Redesigning a minibinder against a PLD phosphodiesterase domain

The starting design is a 66-residue minibinder that lies, strand against strand, along a PLD phosphodiesterase domain-containing protein from Eubacteriales. All structures and binding changes here are computed predictions, unconfirmed by measurement.

Target: MLRISGTGCIGSDIFEINVSTNIDNIIQTPYVICNQKMYGDLKEICSRSVKTELIINAVESGANPFGCTDYLNQKKDVRQTGSYVYEYVGTQALHTKTVLAGDTLSIVGSCNLDMRSVYLDTEMMLFIECKELNETLREHTEKLKLKSRQVAPDGTIIDGENYQIIEQSVGKRIFYGILRILIIPFRHLL

Starting design: EEEFRFRIRASDDDDDDDDDASITIVAVFNKDKKELHLEIYTSGKIKLDIKVPVSDGVRIFVFLRR

Modelled complex:
């Protein structure tokens, strides 16, 4: 096993691949933490694709309260890129980082769609061109979508068929309310 | 039964404070079976384990960003 350290901007390379044709894209990442440049890049991907779907952890199912809290503050900016957002509420949080571009390309690796991964960390990605793998991975993402709250780019929300809700914990809601304010100046470190 | 094997490992500290937080990806192509096997581990736990038949071949590129 080799570890390689370094610096770079992985997000631009991923977006370059995704802007080439009229294709369907699926981006699966635990968290989305973008600056304005990353939002611009994602918006371009969406504008050149037939459809771009983004699958992330919902606050209810996420293990990382900081990333999930940032998303609560950024939901509008994320959907205004044109992405169809799926907020996964299953019993275990998503941790895999996968991009499915078109019908043959699958990208798997360490890079989250967040500022730390794009600007601060060393990242490694495998680009696998195999139509059968892409097809199988898309089938797996359909199962994730069934346990997800869907948010269309216009803000329309469609709940999943069989997701487990709704812990109304007043203390937890207050905690997230406070955290949403406290993290604003530290978004770049999340 | 020749095979291609790609293995990468990277730190993944998006989770809790586990010192072993990592992501490991293993992609193996078996030419005799024409089968691609993809495994993804997060913190040593298997998260994805997929075997697919390959009809038109497979191409794998490793991208490193520093």
């Amino acid at each position: 096993m080799l570890r390689i350290s370094g610096t770079g901007c992985i997000g631009s390379d991923i977006f370059e691949i995704n802007v080439s044709t009229n294709i369907d894209n699926i981006i699966q990442t635990p968290y989305v933490i973008c600056n304005q440049k990353m939002y611009g890049d994602l918006k371009e991907i969406c504008s050149r694709s037939v459809k771009t779907e983004l699958i992330i952890n919902a606050v209810e199912s996420g293990a990382n309260p900081f990333g999930c809290t940032d998303y609560l503050n950024q939901k509008k900016d994320v959907r205004q890129t044109g992405s169809y957002v799926y907020e996964y509420v299953g019993t275990q949080a998503l941790h895999t980082k996968t991009v499915l571009a078109g019908d043959t390309l699958s990208i798997v690796g360490s890079c989250n769609l967040d500022m730390r991964s794009v600007y601060l960390d060393t990242e490694m990605m495998l680009f696998i061109e195999c139509k059968e793998l892409n097809e199988t991975l898309r089938e797996h993402t359909e199962k994730l979508k069934l346990k997800s709250r869907q948010v269309a780019p216009d803000g329309t929300i469609i709940d999943g068929e069989n997701y487990q809700i709704i812990e109304q914990s007043v203390g937890k809601r207050i905690f997230y309310g406070i955290l949403r304010i406290l993290i604003i100046p530290f978004r770049h470190l999340l | 039964e020749e095979e291609f094997r790609f293995r990468i490992r990277a730190s993944d500290d998006d989770d809790d404070d586990d010192d072993d937080a990592s992501i490991t990806i293993v992609a193996v192509f078996n030419k005799d079976k024409k089968e691609l096997h993809l495994e993804i581990y997060t913190s040593g736990k298997i998260k994805l384990d997929i075997k697919v038949p390959v009809s038109d071949g497979v191409r794998i590129f490793v991208f490193l960003r520093r």

The binder's fifth strand pairs with the target backbone from Glu123 to Glu129. Its hydrophobic side chains cover target Val108, Met124, Leu126 and the helix around Leu133, while an aspartate-rich loop reaches target His95, Lys97 and Arg116. Each round makes substitutions in the current lead, initially this design.

Round 1. Q: The binder changes arginine 7 to isoleucine, aspartate 12 to glutamate, aspartate 14 to asparagine and leucine 38 to asparagine. Arg7 has no lasting contact; the others meet target Lys97, Tyr31 and Asn112, and Leu133, respectively. Is this harmful or helpful?

A: Harmful, the prediction says. The binder sits differently, both loop positions disengage, and Asn38 meets target Arg3. Losing a salt bridge and a hydrophobic contact together probably costs it.

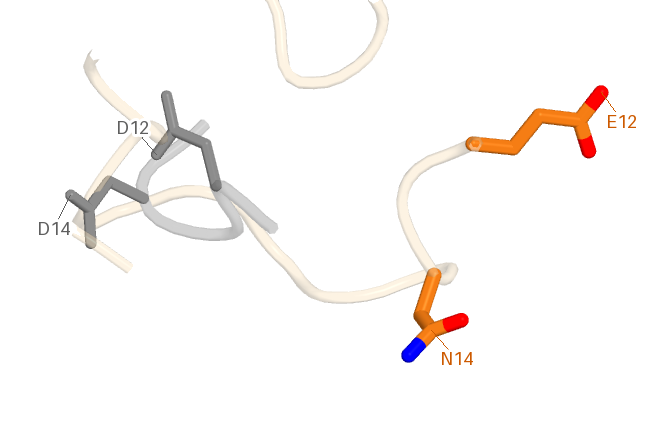
Aspartate 14 to asparagine and aspartate 12 to glutamate, with the old binder overlaid on the new pose, old side chains gray, new ones orange, and no target residues (otherwise blue) near enough to draw. Dashes in these pictures mark polar contacts in a single prediction; the text follows the consensus of the predictions, so the two can differ.

Round 2. Q: Take arginine 9 to glutamine, isoleucine 25 to valine, valine 54 to tyrosine and phenylalanine 63 to tryptophan. Arg9 and Val54 only graze the target; Ile25 contacts its Val108, Gly109 and Leu126, and Phe63 its Ile10, Asp13 and Phe127. Does predicted binding go up, down or stay flat?

A: Up, and this becomes the current lead. Trp63 spreads onto target Gly8, Cys9, Glu123 and Met125 and hydrogen-bonds to target Asp13, while the other new residues make only glancing contact. The larger ring plausibly helps, though it is not tested alone.

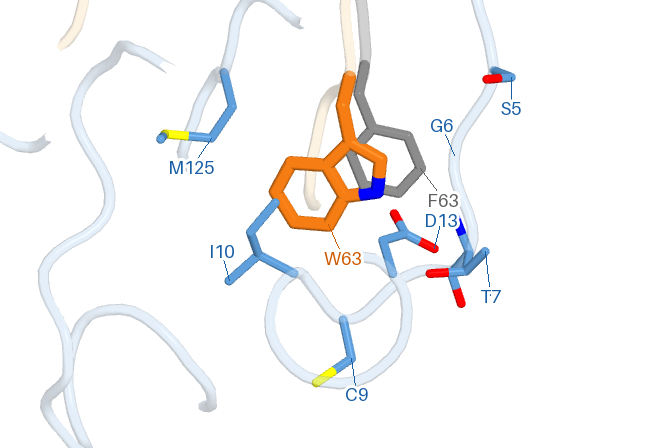
Phenylalanine 63 to tryptophan, near target Cys9, Ile10, Asp13 and Met125.

Round 3. Q: Next come serine 11 to asparagine and arginine 65 to histidine. Ser11 is unengaged; Arg65 hydrogen-bonds to the backbone of target Val118, Tyr119 and Glu123. Which is predicted to bind more strongly, variant or current lead?

A: Neither; they look equivalent, so the lead stays. Asn11 is also unengaged, and His65 keeps the bonds to Val118 and Glu123, which may suffice.

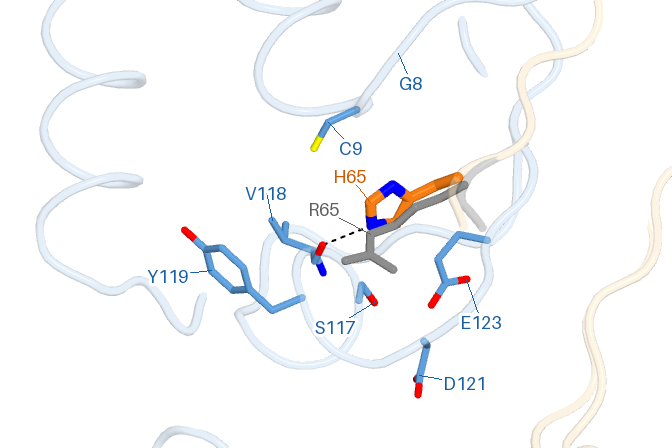
Arginine 65 to histidine, near target Cys9, Val118, Tyr119 and Glu123.

Round 4. Q: Consider aspartate 13 to histidine, aspartate 16 to proline and phenylalanine 61 to arginine. Binder Asp13 forms a salt bridge with target Arg116 but lies near target Asp121. Asp16 is free, and Phe61 rests on target Arg3 and Phe127. Is this a better binder?

A: Yes, it is predicted to be better and takes the lead. His13 hydrogen-bonds to target Asp114 and Asp121, Pro16 meets target Ala63 and Asn64, and Arg61 keeps the backbone bond to Phe127. Relieving repulsion and stiffening the loop could both contribute.

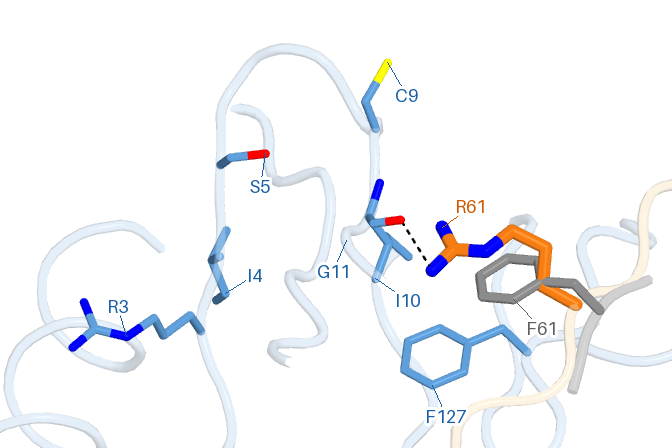
Phenylalanine 61 to arginine, near target Arg3, Ser5 and Phe127.

Round 5. Q: Binder Leu36 and Leu38 both lean on target Leu133, and Leu36 also on Cys130. Is the interaction likely to be reinforced by leucine 36 to serine and leucine 38 to proline?

A: No, it is likely to be severely undermined. The variant cannot be placed reliably on the target. Serine gives up hydrophobic surface, and proline may break the binder's strand.

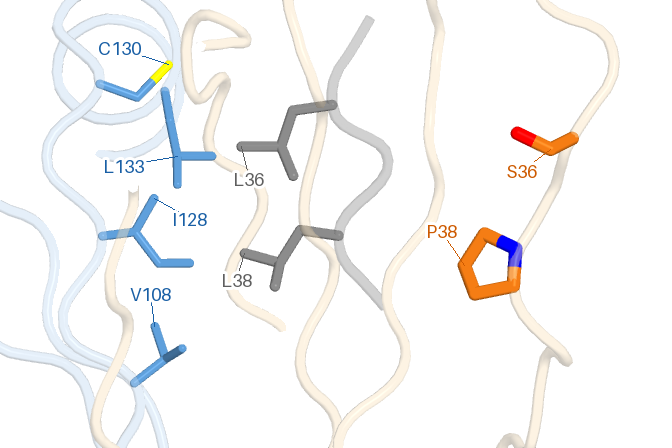
Leucine 36 to serine and leucine 38 to proline, overlaid on the earlier pose near target Ile128, Cys130 and Leu133.

Round 6. Q: Binder Phe6 brushes target Leu126, Val25 rests on it, and Tyr54 skims target Cys130 and Glu132. Following phenylalanine 6 to leucine, valine 25 to leucine and tyrosine 54 to histidine, how does binding compare?

A: It is predicted to be far worse. Leu25 adds target Met124 and His54 still skims, but Leu6 loses touch and the binder shifts. Leucine favors strands less than valine or isoleucine, which might matter; the contacts alone do not explain so large a drop.

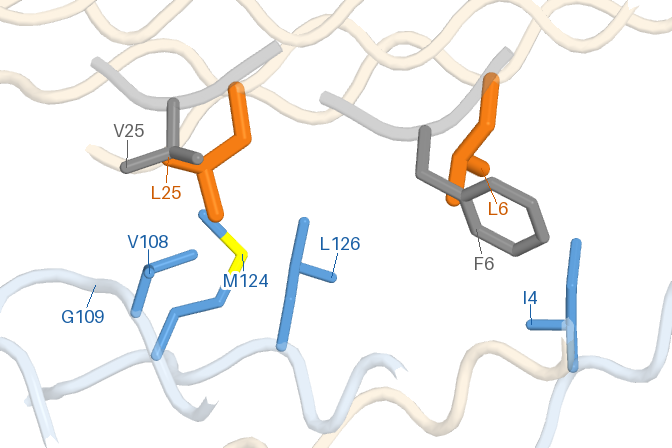
Valine 25 to leucine and phenylalanine 6 to leucine, near target Val108, Met124 and Leu126.

Round 7. Q: Binder Thr42 just reaches target His95, while Arg65 bonds to the backbone of the target's Ser117–Glu123 stretch. Are threonine 42 to arginine and arginine 65 to lysine harmful or helpful?

A: Helpful, by prediction, and both carry forward. Arg42 lies against His95 and hydrogen-bonds to it, as binder Asp14 now does too. Lys65 rests along target Ser117 to Tyr119 and bonds to the Asp121 backbone. A firmer hold on His95 is a plausible reason.

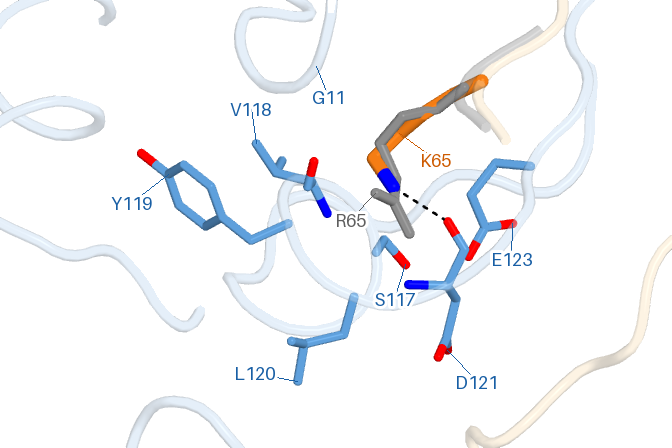
Arginine 65 to lysine, near target Ser117, Val118, Tyr119 and Asp121.

Round 8. Q: Try histidine 13 to glutamate, isoleucine 23 to glutamine, valine 58 to histidine and arginine 59 to histidine. The old residues engage target Arg116 and Asp121, Lys97 and Ser110, Cys130, and Arg3 and Glu129, respectively. Up, down or flat?

A: Sharply down, as modelled. Gln23 and His58 find new hydrogen bonds, but Glu13 loses Asp121 and His59 lacks the salt bridge to Glu129. Shifting charge unfavorably beside these target acids probably outweighs the gains.

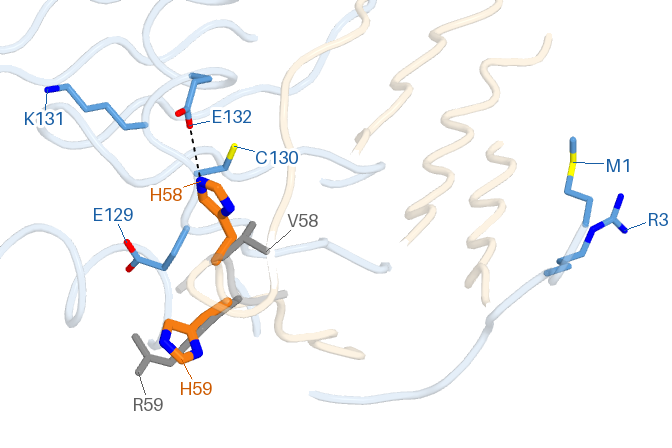
Arginine 59 to histidine and valine 58 to histidine, near target Glu129, Cys130 and Glu132.

Round 9. Q: Binder Ile23 contacts target Lys97 and Ser110, and Leu64 contacts target Met124. With isoleucine 23 to lysine and leucine 64 to tryptophan, does the variant or the current lead bind more strongly?

A: The lead, by a wide predicted margin. Lys23 puts positive charge beside Lys97, and Trp64 leaves Met124 for target Thr7 and Gly8. Repulsion and a poorer fit may both be at work.

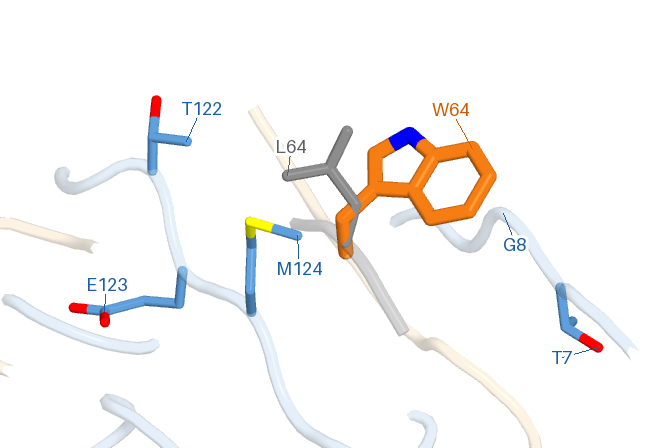
Leucine 64 to tryptophan, near target Thr7, Gly8 and Met124.

Round 10. Q: Now take isoleucine 40 to histidine, arginine 42 to valine, isoleucine 60 to leucine and arginine 61 to glutamate. These positions touch target Val108, His95, Leu126 and Ile128, and Ser5 and Phe127, respectively. Is the result a better binder?

A: No, it is predicted to be much poorer. Glu61 hydrogen-bonds to Ser5, but His40 trades Val108 for target Thr96, Leu60 loses Leu126, and Val42 cannot hydrogen-bond to His95. Thinner hydrophobic contact and a looser hold on His95 are likely causes.

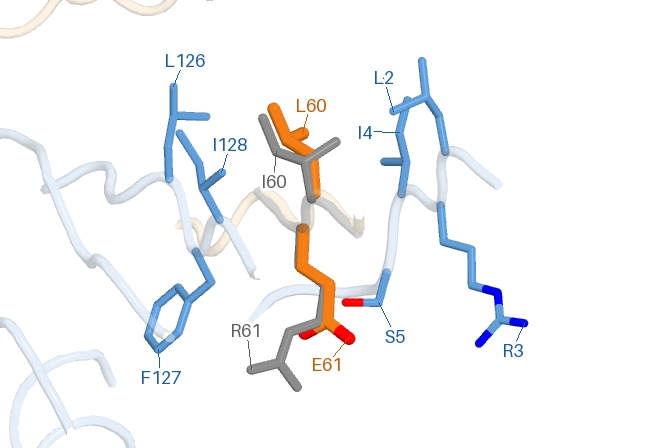
Arginine 61 to glutamate and isoleucine 60 to leucine, near target Ser5, Leu126, Phe127 and Ile128.

Round 11. Q: Binder His13 and Lys65 both bond to target Asp121, while Asp14 links target His95, Lys97 and Asn112. Are histidine 13 to glutamine, aspartate 14 to lysine and lysine 65 to tyrosine likely to reinforce the interaction?

A: No, they likely undermine it. Gln13 disengages, Lys14 pairs instead with target Asp114, and Tyr65 turns toward target Glu123 and Met125. The new contacts apparently fail to replace the old polar network.

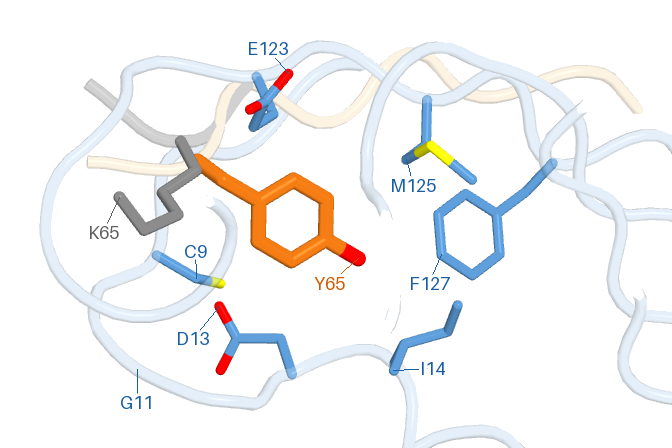
Lysine 65 to tyrosine, near target Glu123, Met125 and Phe127.

Round 12. Q: Binder Leu36 touches target Leu133, Val62 target Leu126 and Leu64 target Met124; Lys47 grazes target Gln92 and Thr96. After leucine 36 to asparagine, lysine 47 to methionine, valine 62 to isoleucine and leucine 64 to alanine, how does binding compare?

A: It is expected to be much worse. Met47 reaches target Ser110, and Ile62 and Ala64 touch Met124, but Asn36 lets go and the binder slides. As in round 5, a polar residue at 36 may suit this hydrophobic patch poorly.

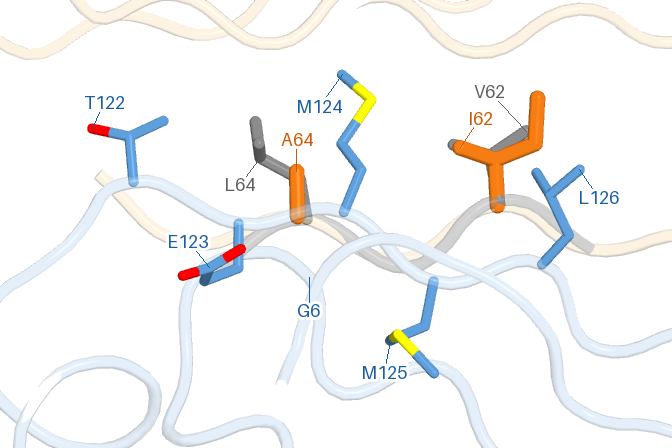
Valine 62 to isoleucine and leucine 64 to alanine, near target Met124, Met125 and Leu126.

Round 13. Q: Consider phenylalanine 4 to aspartate, arginine 42 to glutamate, valine 58 to arginine and arginine 59 to tyrosine. Phe4 has no stable contact; the others hold target His95, Cys130 and Glu129, respectively. Harmful or helpful?

A: Very harmful, in the prediction. Asp4 stays free, Glu42 bonds to target His95 and Thr96, and Arg58 to the Glu129 backbone. Tyr59 moves to target Met1, giving up both salt bridge and strand pairing, which may loosen this end.

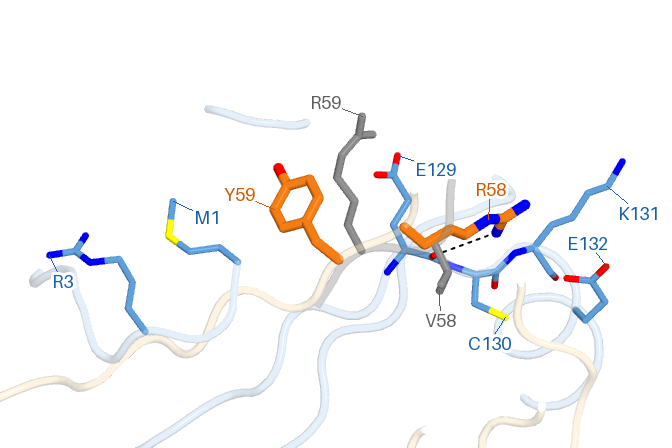
Arginine 59 to tyrosine and valine 58 to arginine, near target Met1, Glu129 and Cys130.

Round 14. Q: Binder Asp12 and Asp14 form salt bridges with target Lys97, and Leu48 touches target His140. With aspartate 12 to tyrosine, aspartate 14 to glutamate and leucine 48 to methionine, is binding up, down or flat?

A: Far down, as computed. Tyr12 merely brushes target Ser110, Glu14 detaches, and Met48 moves to target Leu137. Glutamate keeps the charge, so side-chain length may matter at 14.

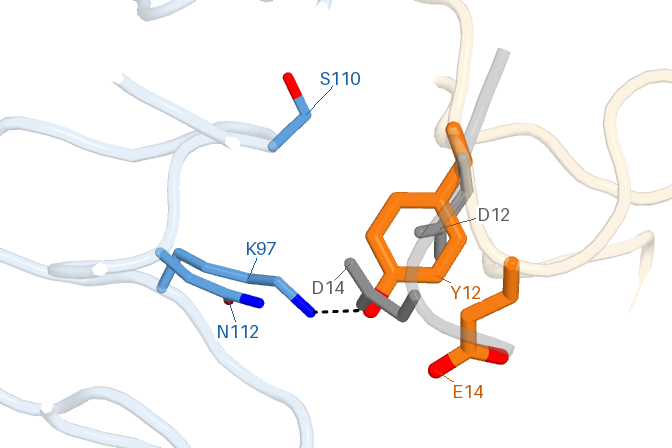
Aspartate 14 to glutamate and aspartate 12 to tyrosine, with the old binder overlaid on the new pose near target Lys97, Ser110 and Asn112.

Round 15. Q: Binder Asp14 sits among target His95, Lys97 and Asn112, and Arg59 pairs with target Glu129. With aspartate 14 to tryptophan and arginine 59 to tyrosine, which ranks higher, variant or current lead?

A: The lead is predicted to bind far more strongly. Trp14 finds no lasting partner. Tyr59 keeps the strand pairing and bonds to target Ser5, but salt bridges to both Glu129 and Lys97 are gone, a likely reason.

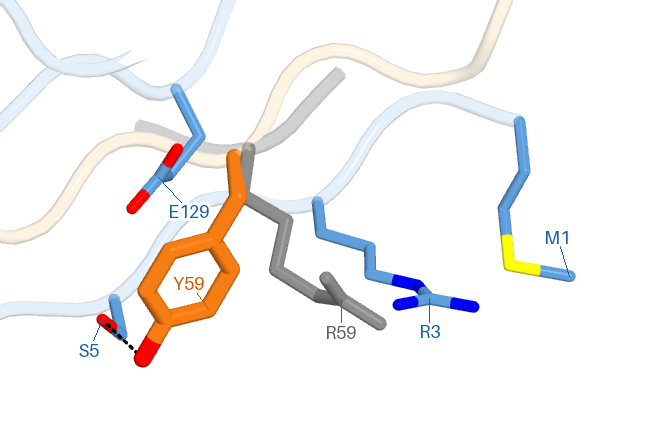
Arginine 59 to tyrosine, near target Arg3, Ser5 and Glu129.

Round 16. Q: Binder Ile23 rests on target Lys97 and Ser110, and Leu48 on target His140. Do isoleucine 23 to leucine and leucine 48 to phenylalanine make a better binder?

A: No, the prediction is much poorer. Leu23 trades Lys97 for target Gly109, Phe48 moves to target Leu137, and binder Arg42 loses its hydrogen bond to target His95. Both substitutions stay hydrophobic, suggesting that shape matters.

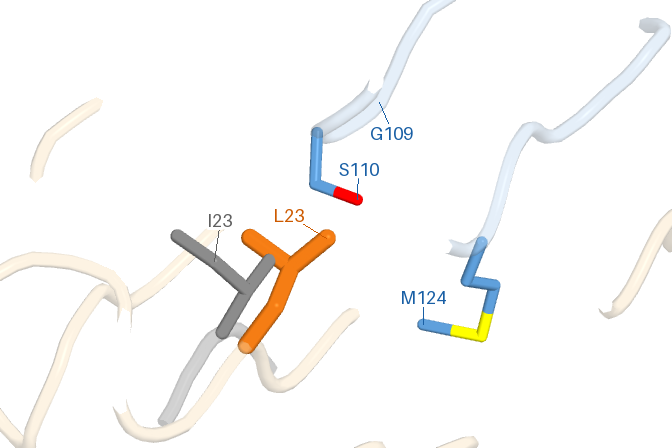
Isoleucine 23 to leucine, with the old binder overlaid on the new pose near target Gly109, Ser110 and Met124.

The best design is the round 7 lead, which also carries the substitutions from rounds 2 and 4. It is predicted to bind far better than the start, with a confidently modelled interface.

Final design: EEEFRFRIQASDHDDPDDDDASITVVAVFNKDKKELHLEIYRSGKIKLDIKVPYSDGVRIRVWLKR

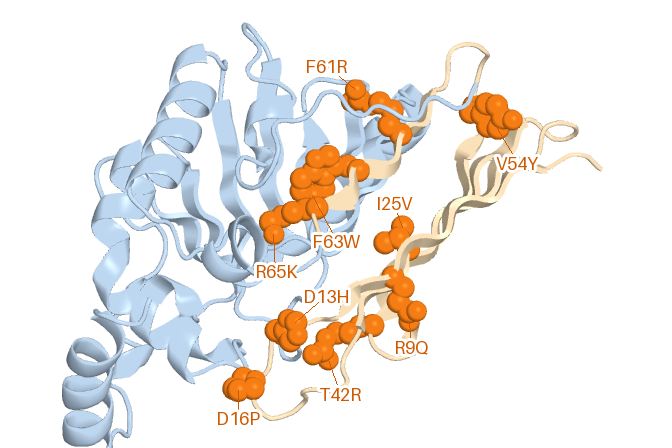
The whole final complex, with the target pale blue, the binder pale orange and side chains that differ from the start as orange spheres.

What does this target want? Substitutions came in groups, so individual preferences are inferences. The predictions favor a binder strand paired along target Glu123 to Glu129, with arginine at 59 for Glu129, a large aromatic at 63 over Met125 and Phe127, and lysine at 65 near Asp121. They favor hydrophobic binder residues around it: Leu36 and Leu38 on target Leu133, Ile40 on Val108, Val25 and Ile60 on Leu126, Leu64 on Met124, Ile23 by Ser110 and Leu48 by His140.

At the polar end, they favor short acids at binder positions 12 and 14 for target Lys97, histidine at 13 for Asp121, proline at 16 against Asn64 to Phe66, and arginine at 42 for His95. They argue against replacing Asp14 or Arg59, putting polar residues at 36, 38 or 40, placing lysine beside target Lys97, or assuming that one hydrophobic side chain can stand in for another.